Student: I have an antibody Fv against a polyhydroxyalkanoic acid system protein from Planctomycetia. Its residues are numbered sequentially along each chain, not by an antibody scheme.
Target sequence: MIKRYSYQLLTAVADLQTEIYKHTKKPSMPKLLTAVEHSLGKESAKATLSSFMDEALQTYGDSVDDVQSQWNDYELEFSFKAMGMTVSGQLIVADDVVTVNGKIPFALSMFRGKIERTMEDALRKALQ
Starting binder, heavy then light chain: VH: QVQLQQSGAEVKKPGSSVKVSCKASGGIFVLAGISWVRQAPGQGLEWMGGIIPLFGTTNYAQKFQGRVTITADESTSTAYMELSSLRSEDTAVYYCAQGAFWARRLRYWGKGTLVTVSS VL: SYVLTQPPSASGTPGQRVAISCSGSNSNIGGGNIHWYQQLPGAAPKLLIYSNKKRPSGVPDRFSGSNSGTSASLAISRLQSEDEADYYCAADDDDLSIYVFGGGTKVTVL
How does this starting design sit on the target?

Tutor: Mostly through its heavy chain, on a surface built from target helices and neighbouring loops. In CDR-H2, heavy F55 packs against target L10, L108 and F111, while heavy L54 covers F111 and K114. In CDR-H3, heavy W102 lies against target S63, V64, A82 and M83, and its side chain hydrogen-bonds to the backbone of S63. Heavy E74, in the framework, forms a salt bridge with target K114. The light chain adds Y50, whose side chain hydrogen-bonds to the backbone of target D62, and D94 and D95, which meet target Q8. Everything here, structures and binding effects alike, is inferred by computation; nothing has been observed in an experiment.

Student: Take heavy F101V + heavy Y108G, both in CDR-H3. F101 packs on target Y7 and hydrogen-bonds to it through its backbone; Y108 packs on target T59 and its side chain hydrogen-bonds to that residue's backbone. Is this variant worth synthesizing if I want tighter binding?

Tutor: Probably not; it is predicted to bind far worse, so the starting design remains the reference. No reliable placement emerges for either new residue. Both replacements remove an aromatic ring, and glycine also lacks the tyrosine's hydroxyl, so lost packing and hydrogen bonding are a likely cause. The pair doesn't show which loss matters more.

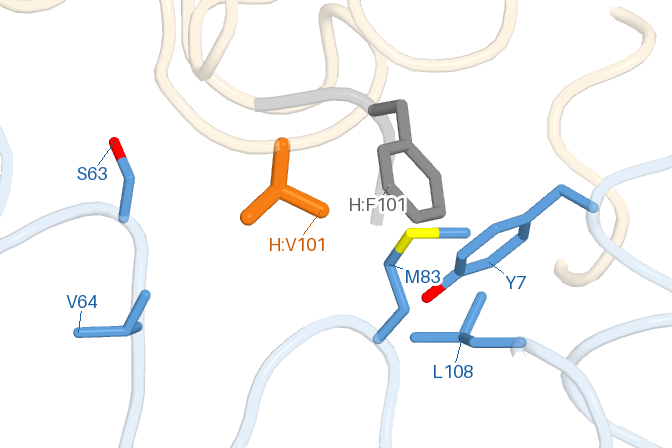
Heavy F101V, with the old side chain in gray, the new one in orange and target residues Y7, S63, V64, M83 and L108 in blue. Each close-up shows one of several predicted models, with close polar atoms joined by dashes; the text goes by what most predictions agree on, which may be fewer bonds.

Student: Next, heavy R104P + light D95S. Heavy R104 in CDR-H3 packs on target Y7, and light D95 in CDR-L3 hydrogen-bonds to target Q8 through both backbone and side chain. Harmful or helpful?

Tutor: Neither, apparently: predicted binding is about the same, and the reference stays. Neither P104 nor S95 keeps a stable contact with the target. The likely reading is that those contacts contribute little in this pose, though two opposing effects could also cancel.

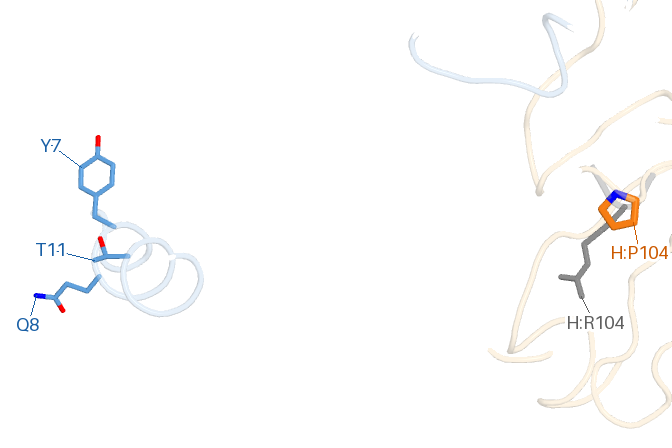
Heavy R104P beside target residues Y7, Q8 and T11.

Student: Now heavy I28F + heavy A103V, still on the starting design. I28, in CDR-H1, offers target Y60 only a backbone hydrogen bond, and A103, in CDR-H3, just grazes target S63. How does this pair alter the interaction?

Tutor: It is predicted to enhance it, so this variant becomes the reference. F28 keeps the backbone hydrogen bond and now packs on target F52, Y60, T118 and A122, while V103 packs on S63. The pose also shifts, bringing heavy L31 onto target Y60. Larger hydrophobic side chains filling this surface plausibly explain the gain, but the two replacements aren't separated.

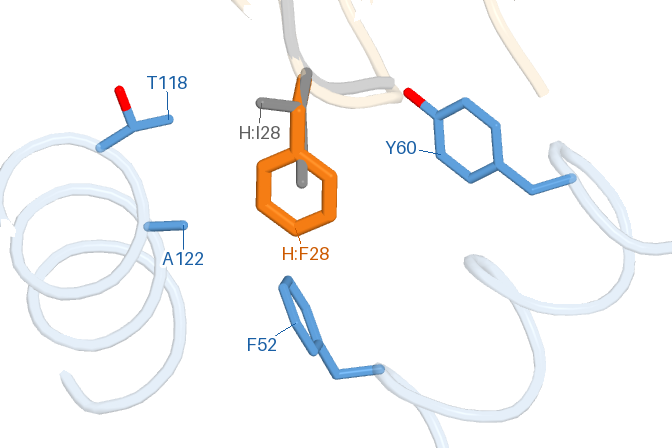
Heavy I28F among target residues F52, Y60, T118 and A122.

Student: On that new reference, consider heavy N59S + heavy W102Y. N59, in CDR-H2, has no lasting target contact. W102 has the packing and hydrogen bond you described at the start. Where does the variant stand?

Tutor: Well behind the reference, by prediction, so nothing carries forward. The modelled pose is too uncertain to read new contacts from. Tyrosine is aromatic too, but smaller than tryptophan, so it may fill the space near target V64 and M83 less well. That is only an inference, since N59S came along with it.

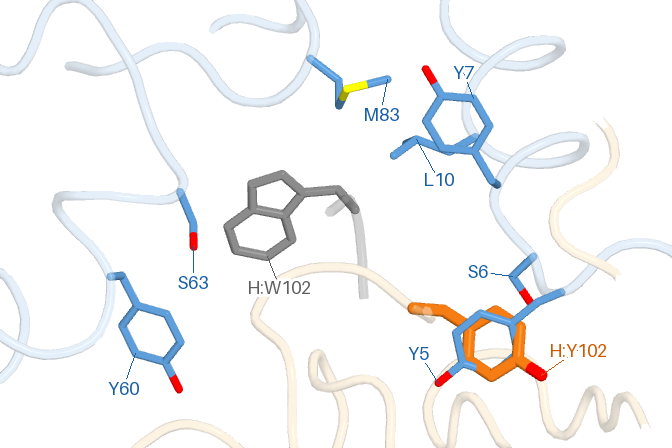
Heavy W102Y, laid onto the earlier design's pose, near target residues Y5, S6, Y7, L10, Y60, S63 and M83.

Student: What about heavy L31F + light L96R? Heavy L31 in CDR-H1 packs on target Y60; light L96 in CDR-L3 has no steady contact. Does the pair weaken or strengthen the grip?

Tutor: It strengthens it, according to the predictions, and becomes the reference. F31 packs on target I115 and T118 instead of Y60, whereas light R96 only brushes target R4. Elsewhere, heavy I52 now packs on target I2, and heavy Q1 gains a backbone hydrogen bond to target E55. The phenylalanine's larger hydrophobic surface is a reasonable explanation, but the shifted pose and the light-chain replacement leave it unproven.

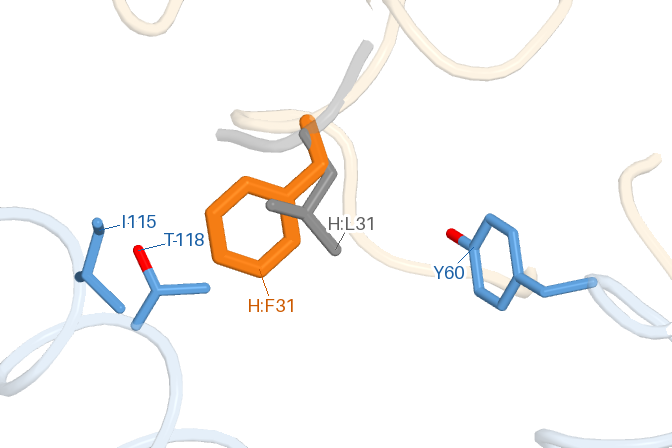
Heavy L31F near target residues Y60, I115 and T118.

Student: True or false: heavy Y108F + light Y50V would favor binding, relative to this reference? Y108 still packs on target T59 and hydrogen-bonds to its backbone; light Y50, a framework residue, does the same with target D62.

Tutor: False; it is predicted to disfavor binding strongly, and the reference stands. F108 still packs on T59, but phenylalanine has no hydroxyl with which to keep the hydrogen bond. Light V50 merely skims D62 and cannot make its side-chain hydrogen bond either. Losing two polar anchors together is the likely reason; their separate shares are unknown.

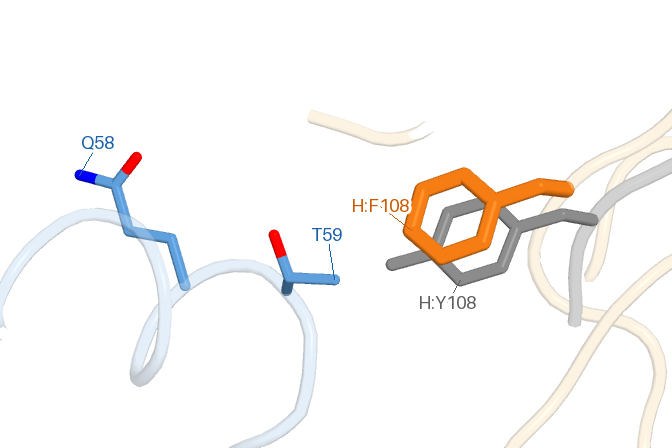
Heavy Y108F beside target residues Q58 and T59.

Student: Then heavy F55I + heavy R104H. F55 now packs on target S6, L9, L10, L108 and F111. R104 packs on target K3, a residue of like charge. Worth synthesizing?

Tutor: Probably not; predicted binding is far worse, and the reference is unchanged. Neither new side chain can be placed with confidence. Isoleucine is hydrophobic but smaller than phenylalanine and not aromatic, so poorer filling of this greasy patch is possible. The R104H replacement keeps that from being a firm conclusion.

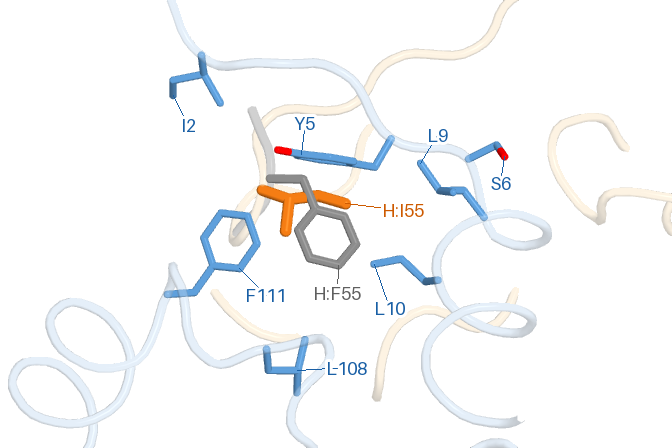
Heavy F55I among target residues I2, Y5, S6, L9, L10, L108 and F111.

Student: Heavy F31L + light Y99N puts leucine back at heavy 31, where F31 packs on target I115 and T118. Light Y99, in CDR-L3, lightly touches target M1. Harmful or helpful?

Tutor: Harmful, apparently: it is predicted to bind worse, so F31 stays in the reference. L31 returns to target Y60 and leaves I115 and T118, while light N99 has no steady contact. This agrees with the earlier gain from phenylalanine at heavy 31, although Y99N may share the blame.

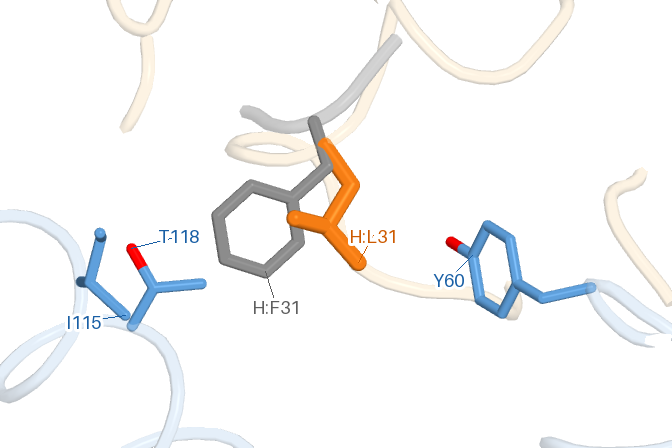
Heavy F31L near target residues Y60, I115 and T118.

Student: And heavy F28L + light D94E? F28 packs on target F52, Y60, T118 and A122, besides its backbone hydrogen bond to Y60. Light D94 now makes a backbone hydrogen bond to target R4. How is the interaction altered?

Tutor: It is greatly diminished in the predictions, and the reference holds. L28 keeps only the backbone hydrogen bond, and light E94 loses its steady contact. A new salt bridge from heavy R107 to target D62 doesn't make up for this. Lost aromatic packing at heavy 28 is a likely contributor, with D94E not excluded.

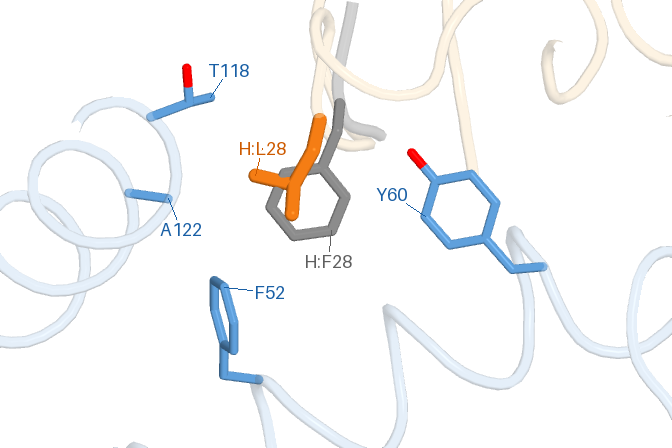
Heavy F28L among target residues F52, Y60, T118 and A122.

Student: Where does heavy G27F + light D95G stand? Heavy G27, in CDR-H1, grazes target T59 and Y60, and light D95 has a backbone hydrogen bond to target R4.

Tutor: Behind the reference, by prediction, so it is not adopted. F27 actually gains packing on target F52, E55 and A56 plus a backbone hydrogen bond to Y60, and light G95 keeps its bond to R4. But the pose shifts: heavy Q1 loses backbone hydrogen bonds to E55 and T59, and heavy I52 leaves I2. The added bulk may cost more than it brings.

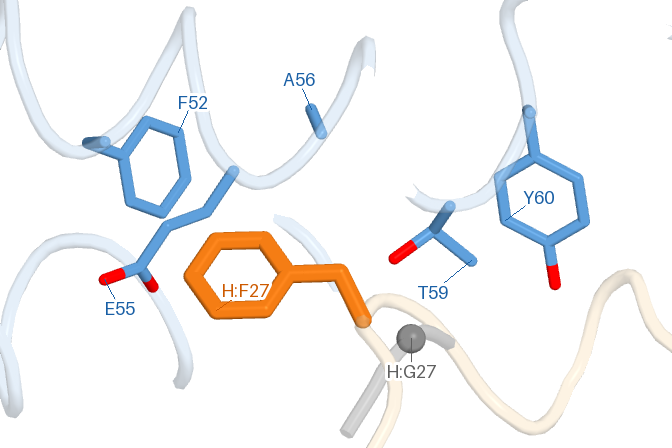
Heavy G27F near target residues F52, E55, A56, T59 and Y60.

Student: Light Y50K + light D95W would put a positive charge near target D62, where Y50 packs and hydrogen-bonds to the backbone. D95 again starts with its backbone bond to target R4. Weaker or stronger grip?

Tutor: Much weaker, the predictions suggest, and the reference remains. Neither replacement settles into a trustworthy position, so there are no contacts to explain the result. Attraction between lysine and D62 is plausible on paper, but it evidently isn't enough to rescue this pair.

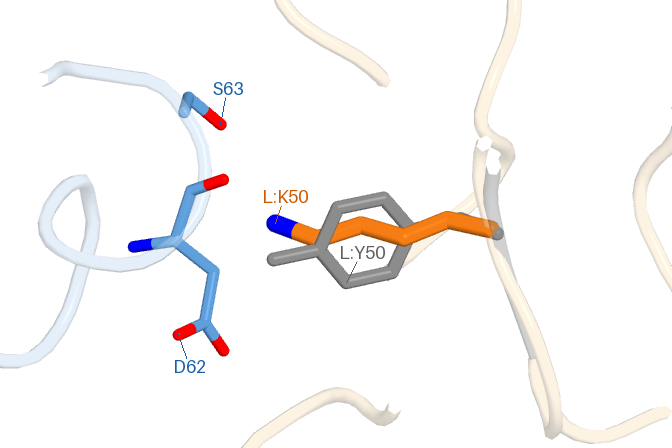
Light Y50K, laid onto the earlier design's pose, beside target residues D62 and S63.

Student: True or false: heavy G33S + heavy F101L would favor binding? G33, in CDR-H1, has no steady target contact, and F101 now only brushes target S6.

Tutor: False; binding is expected to be far worse, and the reference stays. S33 still touches nothing steadily, and L101 just skims target Y7 and L10. The pose shifts, costing heavy I52 its packing on I2 and heavy N59 its packing on Y5. The direct contacts don't explain so large a drop.

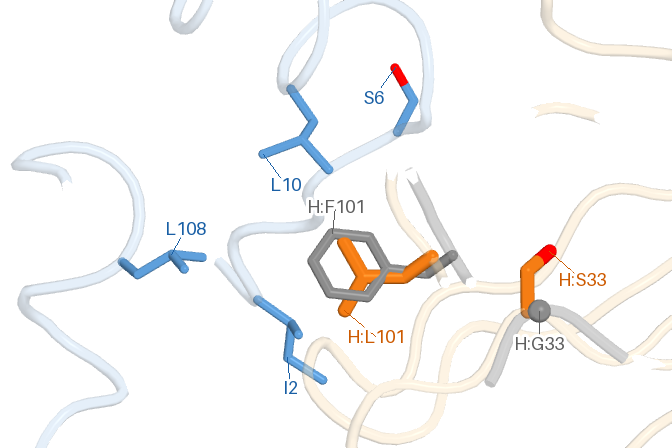
Heavy F101L and heavy G33S, with target residues I2, S6, L10 and L108.

Student: Is heavy T57I + light P56R worth synthesizing? Heavy T57, in CDR-H2, grazes target Y5, and light P56, in CDR-L2, grazes target D62.

Tutor: Probably not; it is predicted to bind worse, leaving the reference in place. I57 packs on target Y5, S6 and Y7, while light R56 still only grazes D62. Yet heavy I52 leaves I2, and heavy N59 leaves Y5. Local hydrophobic gains seem not to repay the disturbed neighbours.

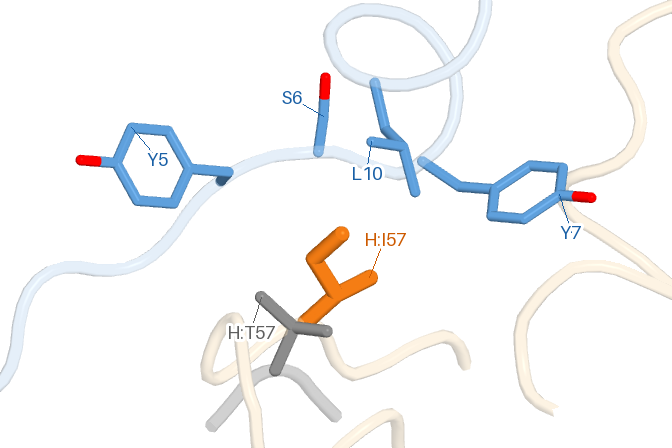
Heavy T57I near target residues Y5, S6, Y7 and L10.

Student: Heavy F55M + light K53N returns to heavy 55, where F55 packs on target S6, L9, L10, L108 and F111. Light K53, in CDR-L2, has no steady contact. Harmful or helpful?

Tutor: Helpful, apparently: predicted binding is better, and this variant becomes the reference. M55 packs on only L10 and F111, and light N53 still has no steady contact. Methionine does stay hydrophobic, but the contact list doesn't explain why fewer partners come with a better result.

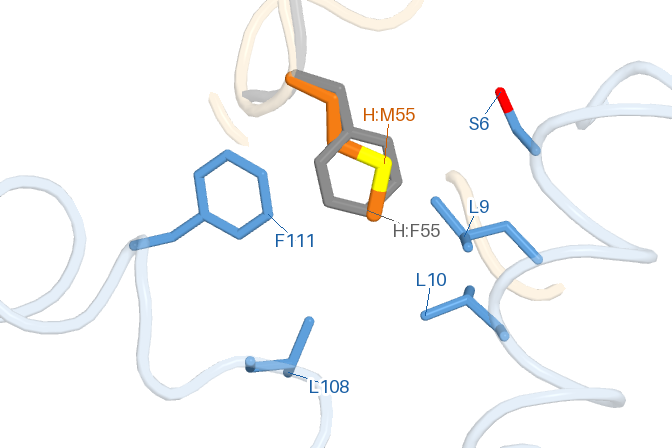
Heavy F55M among target residues S6, L9, L10, L108 and F111.

Student: So which design is the overall best?

Tutor: This last one, predicted to bind far better than the starting design. It carries heavy I28F, L31F, F55M and A103V, and light K53N and L96R.
Final binder, heavy then light chain: VH: QVQLQQSGAEVKKPGSSVKVSCKASGGFFVFAGISWVRQAPGQGLEWMGGIIPLMGTTNYAQKFQGRVTITADESTSTAYMELSSLRSEDTAVYYCAQGAFWVRRLRYWGKGTLVTVSS VL: SYVLTQPPSASGTPGQRVAISCSGSNSNIGGGNIHWYQQLPGAAPKLLIYSNNKRPSGVPDRFSGSNSGTSASLAISRLQSEDEADYYCAADDDDRSIYVFGGGTKVTVL

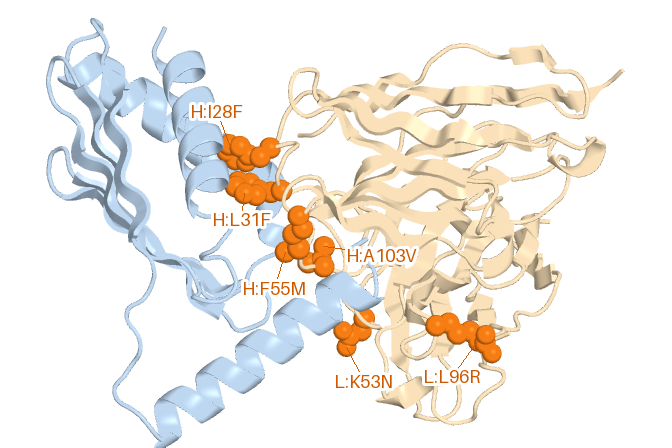
The whole final complex, target in pale blue and binder in pale orange, with side chains that differ from the start as orange spheres.

Student: What does this target want from a binder?

Tutor: The predictions favor a heavy chain that covers the hydrophobic patches and keeps its polar anchors. At heavy 28 and 31, they favor phenylalanine, facing target F52, Y60, I115, T118 and A122; leucine at either position accompanied a loss. Heavy 55 needs a hydrophobic side chain against L10 and F111: methionine came with a gain, isoleucine with a large loss, each alongside another replacement.

Keep W102 in the heavy chain against S63, V64, A82 and M83, and keep heavy Y108 for its hydrogen bond to the T59 backbone. Light Y50 plays a similar part at D62, and both valine and lysine there accompanied large losses. Heavy F101 also looks worth keeping, though its contacts don't say why. Heavy V103 arrived with a gain, but its own share is unknown.

Avoid trading tyrosine hydroxyls for purely greasy side chains, and be wary of bulk at heavy 27 and 57, where new contacts came with a shifted pose and weaker predicted binding. Heavy R104 seems more tolerant, since proline there, paired with light D95S, left the prediction about level in the starting design. Because every variant paired two replacements, these are leanings, not isolated effects.